Reshaping an antibody interface against a ParE-like toxin

The target is a ParE-like toxin domain protein from a bacterial type II toxin-antitoxin system: MYEIRFTGAAGKYLKKVKEKGLRKAFQSALEEISSDPYIGELKTGDLAGVYCYNVYYSQTNYELAYKIYEEDGQMAVVILAGTRENFYNELKRYMK

The starting binder is an antibody Fv: VH: EVQLVQSGAEVKKPGASVKVSCKASGYTFTDYYMHWVRQAPGQGLEWIGYIKVDTGSTTYRRKFQGRVTMTADTSTSTVYMELSSLRSEDTAVYYCARGIPYRLSSPFAYWGQGTLVTVSS VL: DVQVTQSPSSLSASVGDRVTITCRSSQSLGLLGDPLDVSWYLHKPGKAPQLLIYETSNRASGVPDRFSGSGSGTDFTLTISSLQPEDFATYYCQQDYKGITTFGQGTKVEIK

Co-folded model of the target and the binder:
């Protein structure tokens, strides 16, 4: 199992999510990533080294972006969470 | 209408393997996880593991790790559970169960009818 | 690694009785720090389990309102307000943690 950590941005977003069903959908996704973080889609270009995992809830696509650290005790650090709209533009800004 | 139809009863000897199928209909097969749960005679329900149908990703309860393999065939909407190195303690009714779309940690609203696997010498 | 313990293991009751079954878990919080929920099932020999309650207190579709669930933290209850002949069965609670599903050992409700 990989340890799950959150950046300030990711943690802030997830804390603001109030709908119980959506929180459970994010929790389920994090459980999967903890079990096997390589299930996400590895991004390229400006986002090289970042994995993204889609969370579908109530006809809306949400995304989790994270990085995998094998050498530091097997860890996945969630760097951003949000809705799919504008997500990758926000992620690119965050990564710069 | 959601239906989960499992393969028929099996009788096996110790050391053999068994492969149970669960054919799904009435919903979008790839949107869900499929779980396997068993009940041995006189025992409670015991979760075995799940498969994420669209990717084939699996997680198994520790006691089954190394003996269980779950697979999915999206062309036939069928999930399989194979249990190897069978022992008499593996005699049980095996169920497939489905929850809520796109959610791993979810209640199981739909169950297969069960498959009796008997392991005897 | 979650431990889920039901009590009692069995009970005898009459039609019309109020029945309460408890479920205690060794884990209270999920990966997001939210309180964990339980689900409750009814199981009769020769039939598949039937979902009664999800997310601690929500009745599943088609489940009579005599069934109710409650609890928080590590302690949860299933209540049957007025037991009917079809309610004699074994009841299970379920909790999920880190992708692992755990059932309680079951509570058999028998006719007195």
């Amino acid at each position: 199992m990989y340890e799950i950590r959150f950046t300030g941005a990711a943690g802030k977003y997830l804390k603001k999510v109030k709908e119980k069903g959506l929180r459970k959908a994010f929790q389920s996704a994090l459980e999967e990533i903890s079990s096997d973080p390589y299930i996400g889609e590895l991004k390229t270009g400006d986002l090289a080294g970042v994995y993204c995992y889609n969370v579908y809830y109530s006809q809306t696509n949400y995304e989790l972006a994270y990085k995998i650290y094998e050498e530091d005790g097997q860890m996945a650090v969630v760097i951003l969470a949000g809705t799919r709209e504008n997500f990758y533009n926000e992620l690119k800004r965050y990564m710069k | 209408e959601v239906q989960l139809v499992q393969s028929g009863a099996e009788v096996k000897k110790p050391g053999a393997s068994v492969k149970v199928s669960c054919k799904a209909s009435g919903y979008t097969f790839t949107d869900y996880y499929m779980h396997w749960v068993r009940q041995a005679p006189g025992q409670g329900l015991e979760w075995i593991g799940y498969i994420k149908v669209d990717t084939g990703s699996t997680t198994y309860r520790r006691k089954f790790q190394g003996r269980v393999t779950m697979t999915a065939d999206t062309s036939t909407s069928t999930v399989y559970m194979e249990l190897s190195s069978l022992r008499s303690e593996d005699t049980a009714v095996y169920y497939c169960a489905r929850g809520i779309p796109y959610r791993l940690s979810s209640p199981f609203a739909y169950w297969g009818q069960g498959t009796l696997v008997t392991v005897s010498s | 690694d979650v431990q889920v313990t039901q009590s009692p293991s069995s009970l005898s009751a009459s039609v019309g009785d109020r029945v309460t079954i408890t479920c205690r878990s060794s884990q209270s919080l999920g990966l997001l720090g939210d309180p964990l929920d339980v689900s409750w099932y009814l199981h009769k020999p020769g039939k598949a389990p039937q979902l009664l309650i999800y997310e601690t207190s929500n009745r599943a579709s088609g489940v009579p309102d005599r069934f109710s669930g409650s609890g928080s933290g590590t302690d949860f209850t299933l209540t049957i307000s007025s037991l009917q002949p079809e309610d004699f069965a074994t009841y299970y609670c379920q909790q999920d943690y880190k992708g692992i599903t755990t059932f309680g050992q079951g509570t058999k409700v028998e006719i007195k």

The site centers on a target helix carrying positive K20, R23 and K24 toward one end and negative E31 and E32 toward the other. Binder residues are labeled heavy or light and numbered sequentially along each chain. At the start, light D34 and D37 form salt bridges with the positive end, while heavy Y33 and S105 hydrogen bond to the negative end. Light L31 and L32 rest on a largely hydrophobic patch around target L30. All structures and binding effects here are computed, and confirming them would take experiments.

Binding-wise, the first candidate, heavy R103Y, is predicted to be badly impaired. The CDR-H3 arginine lies against target K24. Tyrosine would remove a positive charge beside that lysine, yet the variant has no reliable pose, so the contacts leave the loss unexplained. The starting design remains the running best.

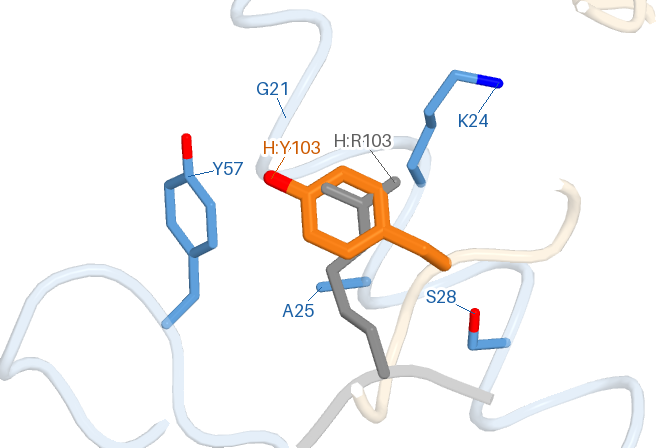
Heavy R103Y is overlaid on the earlier pose near target K24, S28 and Y57, with the old side chain gray, the new one orange and target residues blue. Only one of the repeated predictions is pictured each time, with dashes for its possible hydrogen bonds; the text goes by what most predictions agree on, which may be fewer bonds.

The candidate with heavy Y33R, heavy L104K and light L32H is modelled to engage the target far less strongly than the running best. Heavy Y33 hydrogen bonds to target E32, heavy L104 grazes the helix, and light L32 nestles among target F6, L14, F26 and L30. Polar histidine may suit that patch poorly, but with three changes and an uncertain pose, none can be singled out. All are dropped.

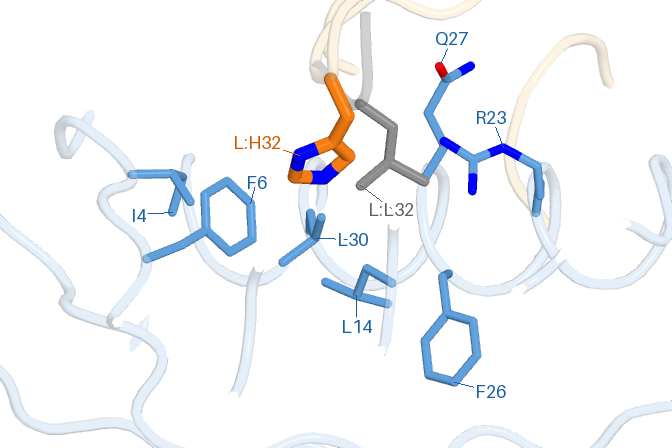
Light L32H is overlaid on the earlier pose among target F6, L14, F26 and L30.

Introducing heavy Y102R with light K98N is expected to raise binding. The arginine lies against target Y56, as the tyrosine does. In CDR-L3, a lysine that only brushes target M1 and E31 becomes a shorter asparagine that hydrogen bonds to target S34. Elsewhere, heavy K52 gains a salt bridge to target E32, and heavy S105 loses its backbone hydrogen bond to target S28. The new polar contacts may explain the gain, though the two changes share the credit. Both enter the running best.

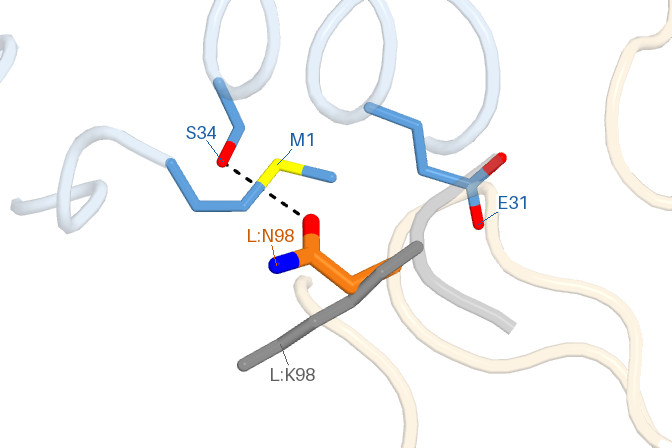
Light K98N is shown with target M1, E31 and S34.

Our model suggests that combining heavy R103I, heavy S105Q and light G99L greatly hinders recognition. This replaces the arginine against target K24, the serine bonded to target E31 and a glycine skimming that same glutamate. Larger side chains could crowd E31, but no dependable pose emerges to check this, and none of the changes is kept.

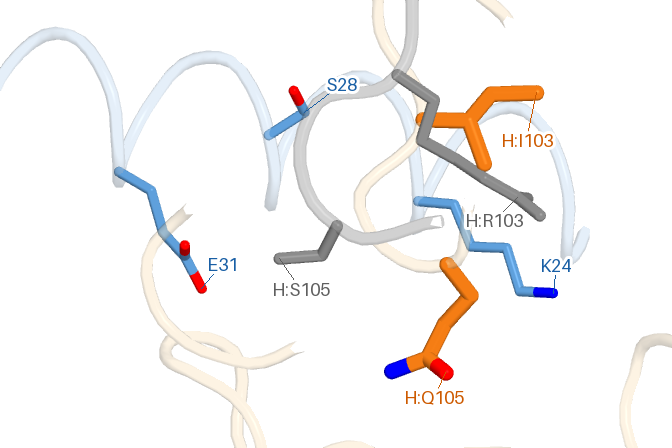
Heavy R103I and S105Q are shown with target K24, S28 and E31.

Heavy R103Y, now alone on the updated running best, has severely impaired predicted binding. The arginine still rests on target K24, and the tyrosine variant again cannot be placed with confidence. The changes at heavy 102 and light 98 evidently do not rescue it.

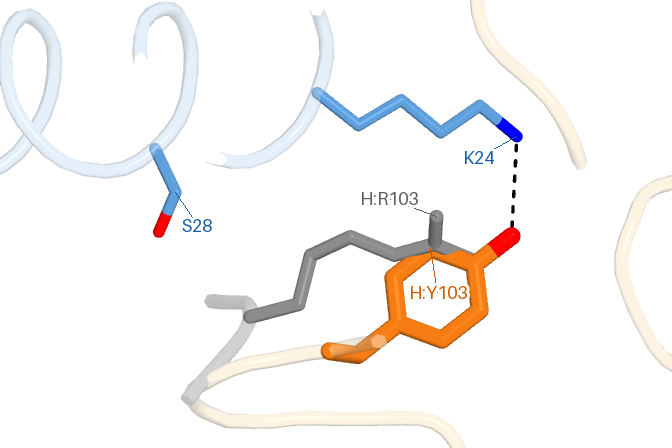
Heavy R103Y is shown beside target K24 and S28.

The candidate pairing heavy T58E with light L32F is computed to engage the target much more weakly than the running best. Heavy T58 hardly reaches target S35, whereas light L32 fits closely against target L14, F26 and L30. Phenylalanine is hydrophobic too, but its ring may be too bulky, or the added glutamate may be unwelcome near the helix's acidic end. The pose is unresolved, and both are discarded.

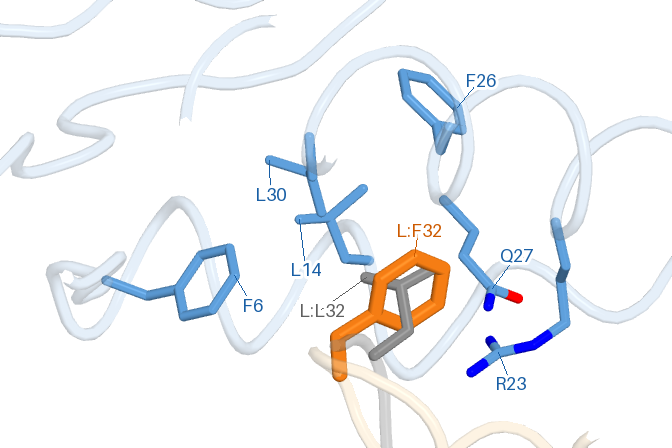
Light L32F is shown among target F6, L14, F26 and L30.

Introducing heavy R102W and light E55Y is predicted to lower binding sharply. The pair removes the arginine against target Y56 and a CDR-L2 glutamate that forms a salt bridge with target K20. Lost charge pairing and added bulk are both plausible causes, although the aromatic replacements have no trustworthy placement. The running best stands.

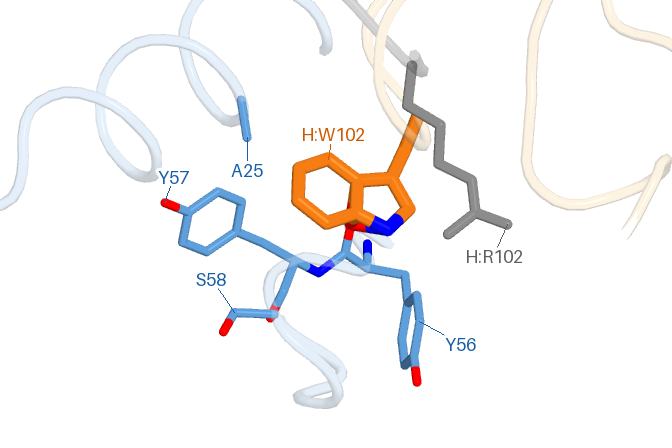
Heavy R102W is shown near target A25, Y56, Y57 and S58.

Our model suggests that heavy Y33N strongly hinders recognition. The CDR-H1 tyrosine both leans on target E32 and hydrogen bonds to it, while the asparagine variant finds no convincing pose. Asparagine can form hydrogen bonds but probably lacks the necessary reach and packing surface. As a lone change, it points directly to the value of the tyrosine, which stays.

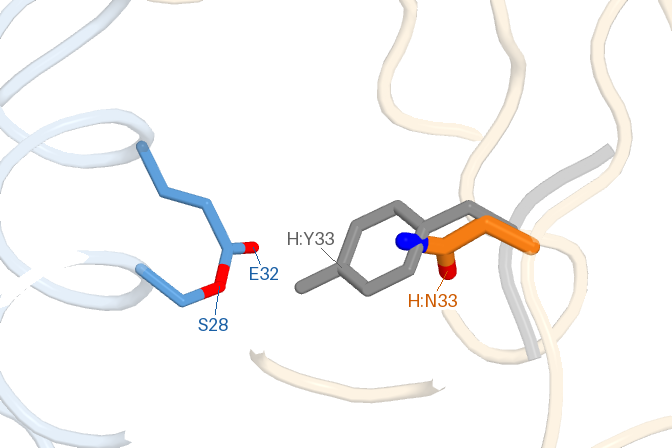
Heavy Y33N is overlaid on the earlier pose beside target S28 and E32.

Binding-wise, the heavy S57R candidate is predicted to be improved. The CDR-H2 serine scarcely meets target I39. Arginine is long enough to lie along I39 and form a salt bridge with target D36, which likely turns an underused edge of the site into a productive one. The change joins the running best.

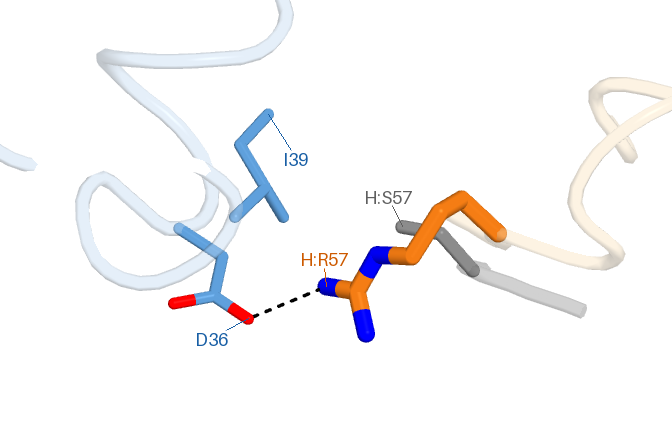
Heavy S57R is shown with target D36 and I39.

The candidate with heavy R103Y and light G30S is expected to engage the target far less strongly than the running best. Heavy R103 sits close to the like charge of target K24, so removing it looks attractive, but the variant yields no clear pose. Light G30 has no lasting target contact, and serine might alter its loop's shape. The contacts do not settle the cause, and neither change is carried forward.

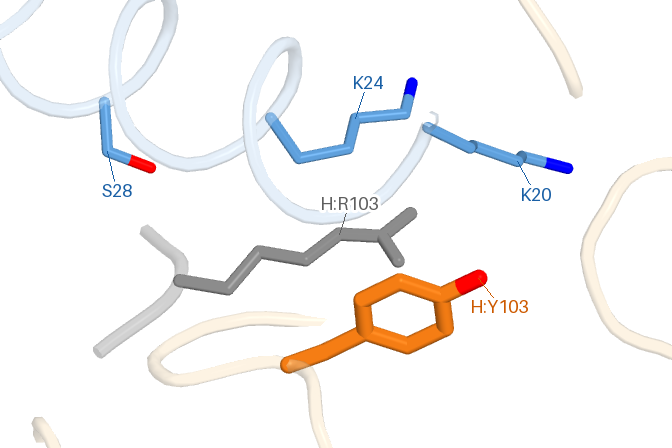
Heavy R103Y is overlaid on the earlier pose near target K20, K24 and S28.

Introducing light L31I and light D37P lowers computed binding steeply. Isoleucine keeps the leucine's contacts with target L30 and E31 and adds target I4 and Q27, while light E55 gains a salt bridge to target K24. At light 37, aspartate and proline alike only graze K24. These contacts do not explain the drop. Proline might strain CDR-L1, or the lost negative charge might matter near the target's lysines. The pair is set aside.

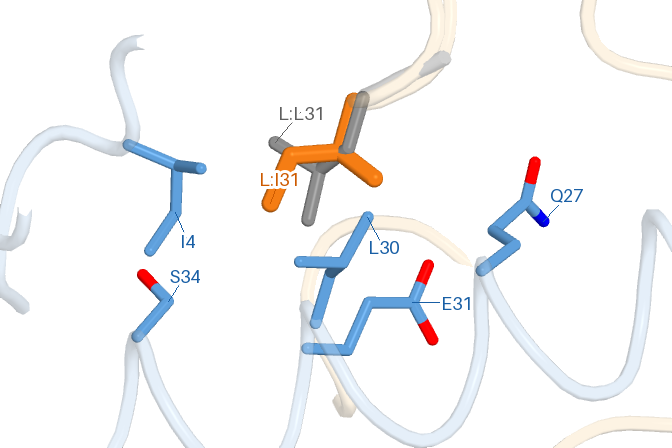
Light L31I is shown with target I4, Q27, L30 and E31.

Our model suggests that heavy R103Y, light L31I and light D96S together enhance recognition. Tyrosine rests on target K24 without the arginine's like charge, and isoleucine again extends its packing to target I4 and Q27. Light 96 has no steady target contact before or after. Heavy Y33 adds packing against target S28, and heavy R57 gains hydrogen bonds to target Y53 and the backbone of target I39. In exchange, light L32 loses target F26, and light E55 loses its salt bridge to target K20.

All three changes enter the running best. Since heavy R103Y and light L31I each appear in much poorer candidates, their value seems to depend on their company. One possibility is that removing a positive and a negative charge together helps the loops settle, but no candidate isolates this.

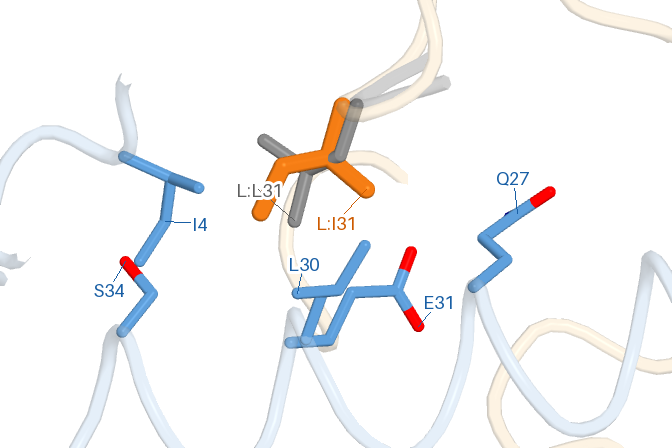
Light L31I is shown beside target I4, Q27, L30, E31 and S34.

With heavy R102Y and light G99R, predicted binding is heavily impaired. Heavy R102 now makes a backbone hydrogen bond to target S28, and light G99 lies at the fringe of target E31. An arginine there might seem a natural partner for the glutamate, but the loop may need glycine's small size or flexibility. With no credible pose, and heavy 102 reverting at the same time, the cause stays open. Both changes are dropped.

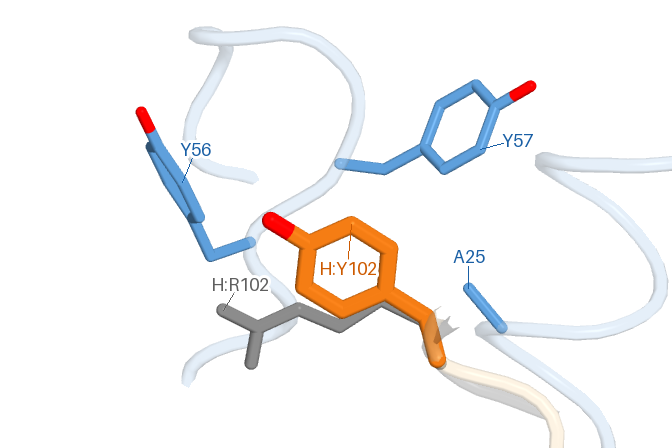
Heavy R102Y is overlaid on the earlier pose near target A25, Y56 and Y57.

The candidate carrying heavy Y103L, light L32Q and light G99H is modelled to engage the target much less strongly than the running best. It gives up the ring against target K24, puts a polar amide where leucine meets target F6, L14 and L30, and enlarges the glycine near target E31. Any of these could contribute, and the pose is too uncertain to say more. None is kept.

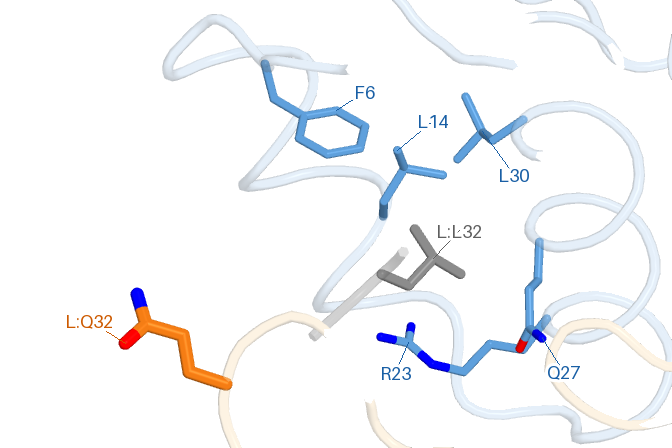
Light L32Q is overlaid on the earlier pose among target F6, L14, R23, Q27 and L30.

Introducing heavy Y33K, heavy Y103K and light D34S is expected to lower binding greatly. The pose shifts. Heavy K33 forms a salt bridge with target E32 but lacks the tyrosine's packing, and heavy 103 moves from target K24 to target Y57. Light 34 trades its salt bridge with target R23 for a backbone hydrogen bond to target Q27. New contacts appear with target E31, Y38 and Y53, but heavy K52 loses its salt bridge and heavy R57 its hydrogen bonds. The gains apparently cannot cover the losses, and the running best holds.

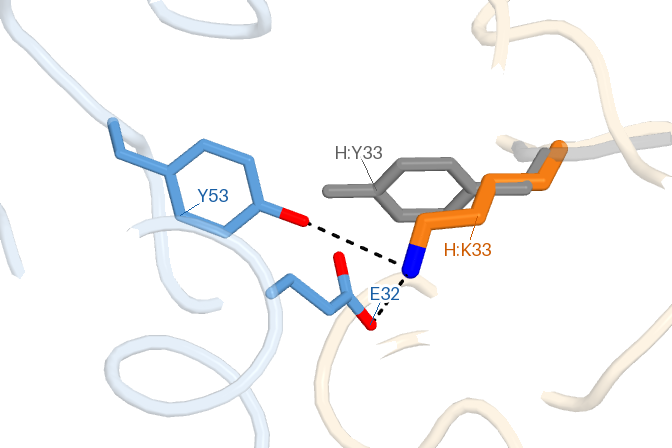
Heavy Y33K is shown near target E32 and Y53, with the old binder laid onto the new pose.

The best design overall carries heavy S57R, Y102R and R103Y with light L31I, D96S and K98N. It has a confidently modelled interface and is predicted to bind far better than the start: VH: EVQLVQSGAEVKKPGASVKVSCKASGYTFTDYYMHWVRQAPGQGLEWIGYIKVDTGRTTYRRKFQGRVTMTADTSTSTVYMELSSLRSEDTAVYYCARGIPRYLSSPFAYWGQGTLVTVSS VL: DVQVTQSPSSLSASVGDRVTITCRSSQSLGILGDPLDVSWYLHKPGKAPQLLIYETSNRASGVPDRFSGSGSGTDFTLTISSLQPEDFATYYCQQSYNGITTFGQGTKVEIK

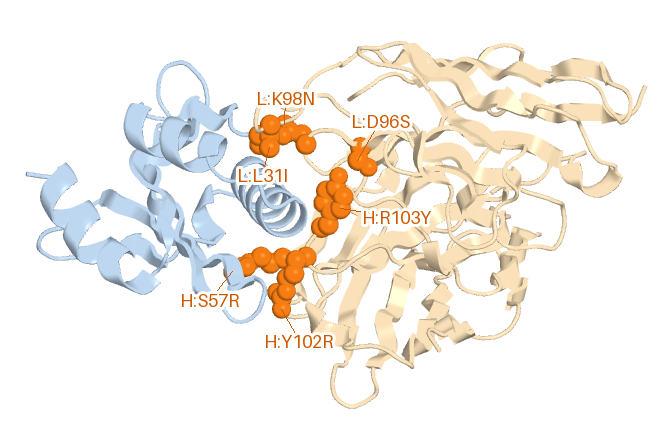
The whole final complex shows the target in pale blue and the binder in pale orange, with side chains that differ from the start as orange spheres.

Against this target, the predictions favor aliphatic side chains at light 31 and 32 to cover the patch around target I4, F6, L14 and L30. They favor acidic residues facing the helix's positive end, with light D34 at target R23 and light E55 at target K24. At the negative end, heavy Y33 and K52 supply packing, hydrogen bonding and opposite charge to target E32, while small heavy S105 bonds to target E31. Heavy T59 hydrogen bonds to target S35, and the CDR-H3 backbone holds target S28.

The clearest single predicted gain is a long arginine at heavy 57, reaching target I39 and Y53. Tyrosine at heavy 103 is favored only alongside light I31 and S96. The predictions argue against replacing heavy Y33 and, less directly because those changes come in groups, against polar or aromatic residues at light 32, proline at light 37, bulk at light 99 and removal of the acids at light 34 and 55.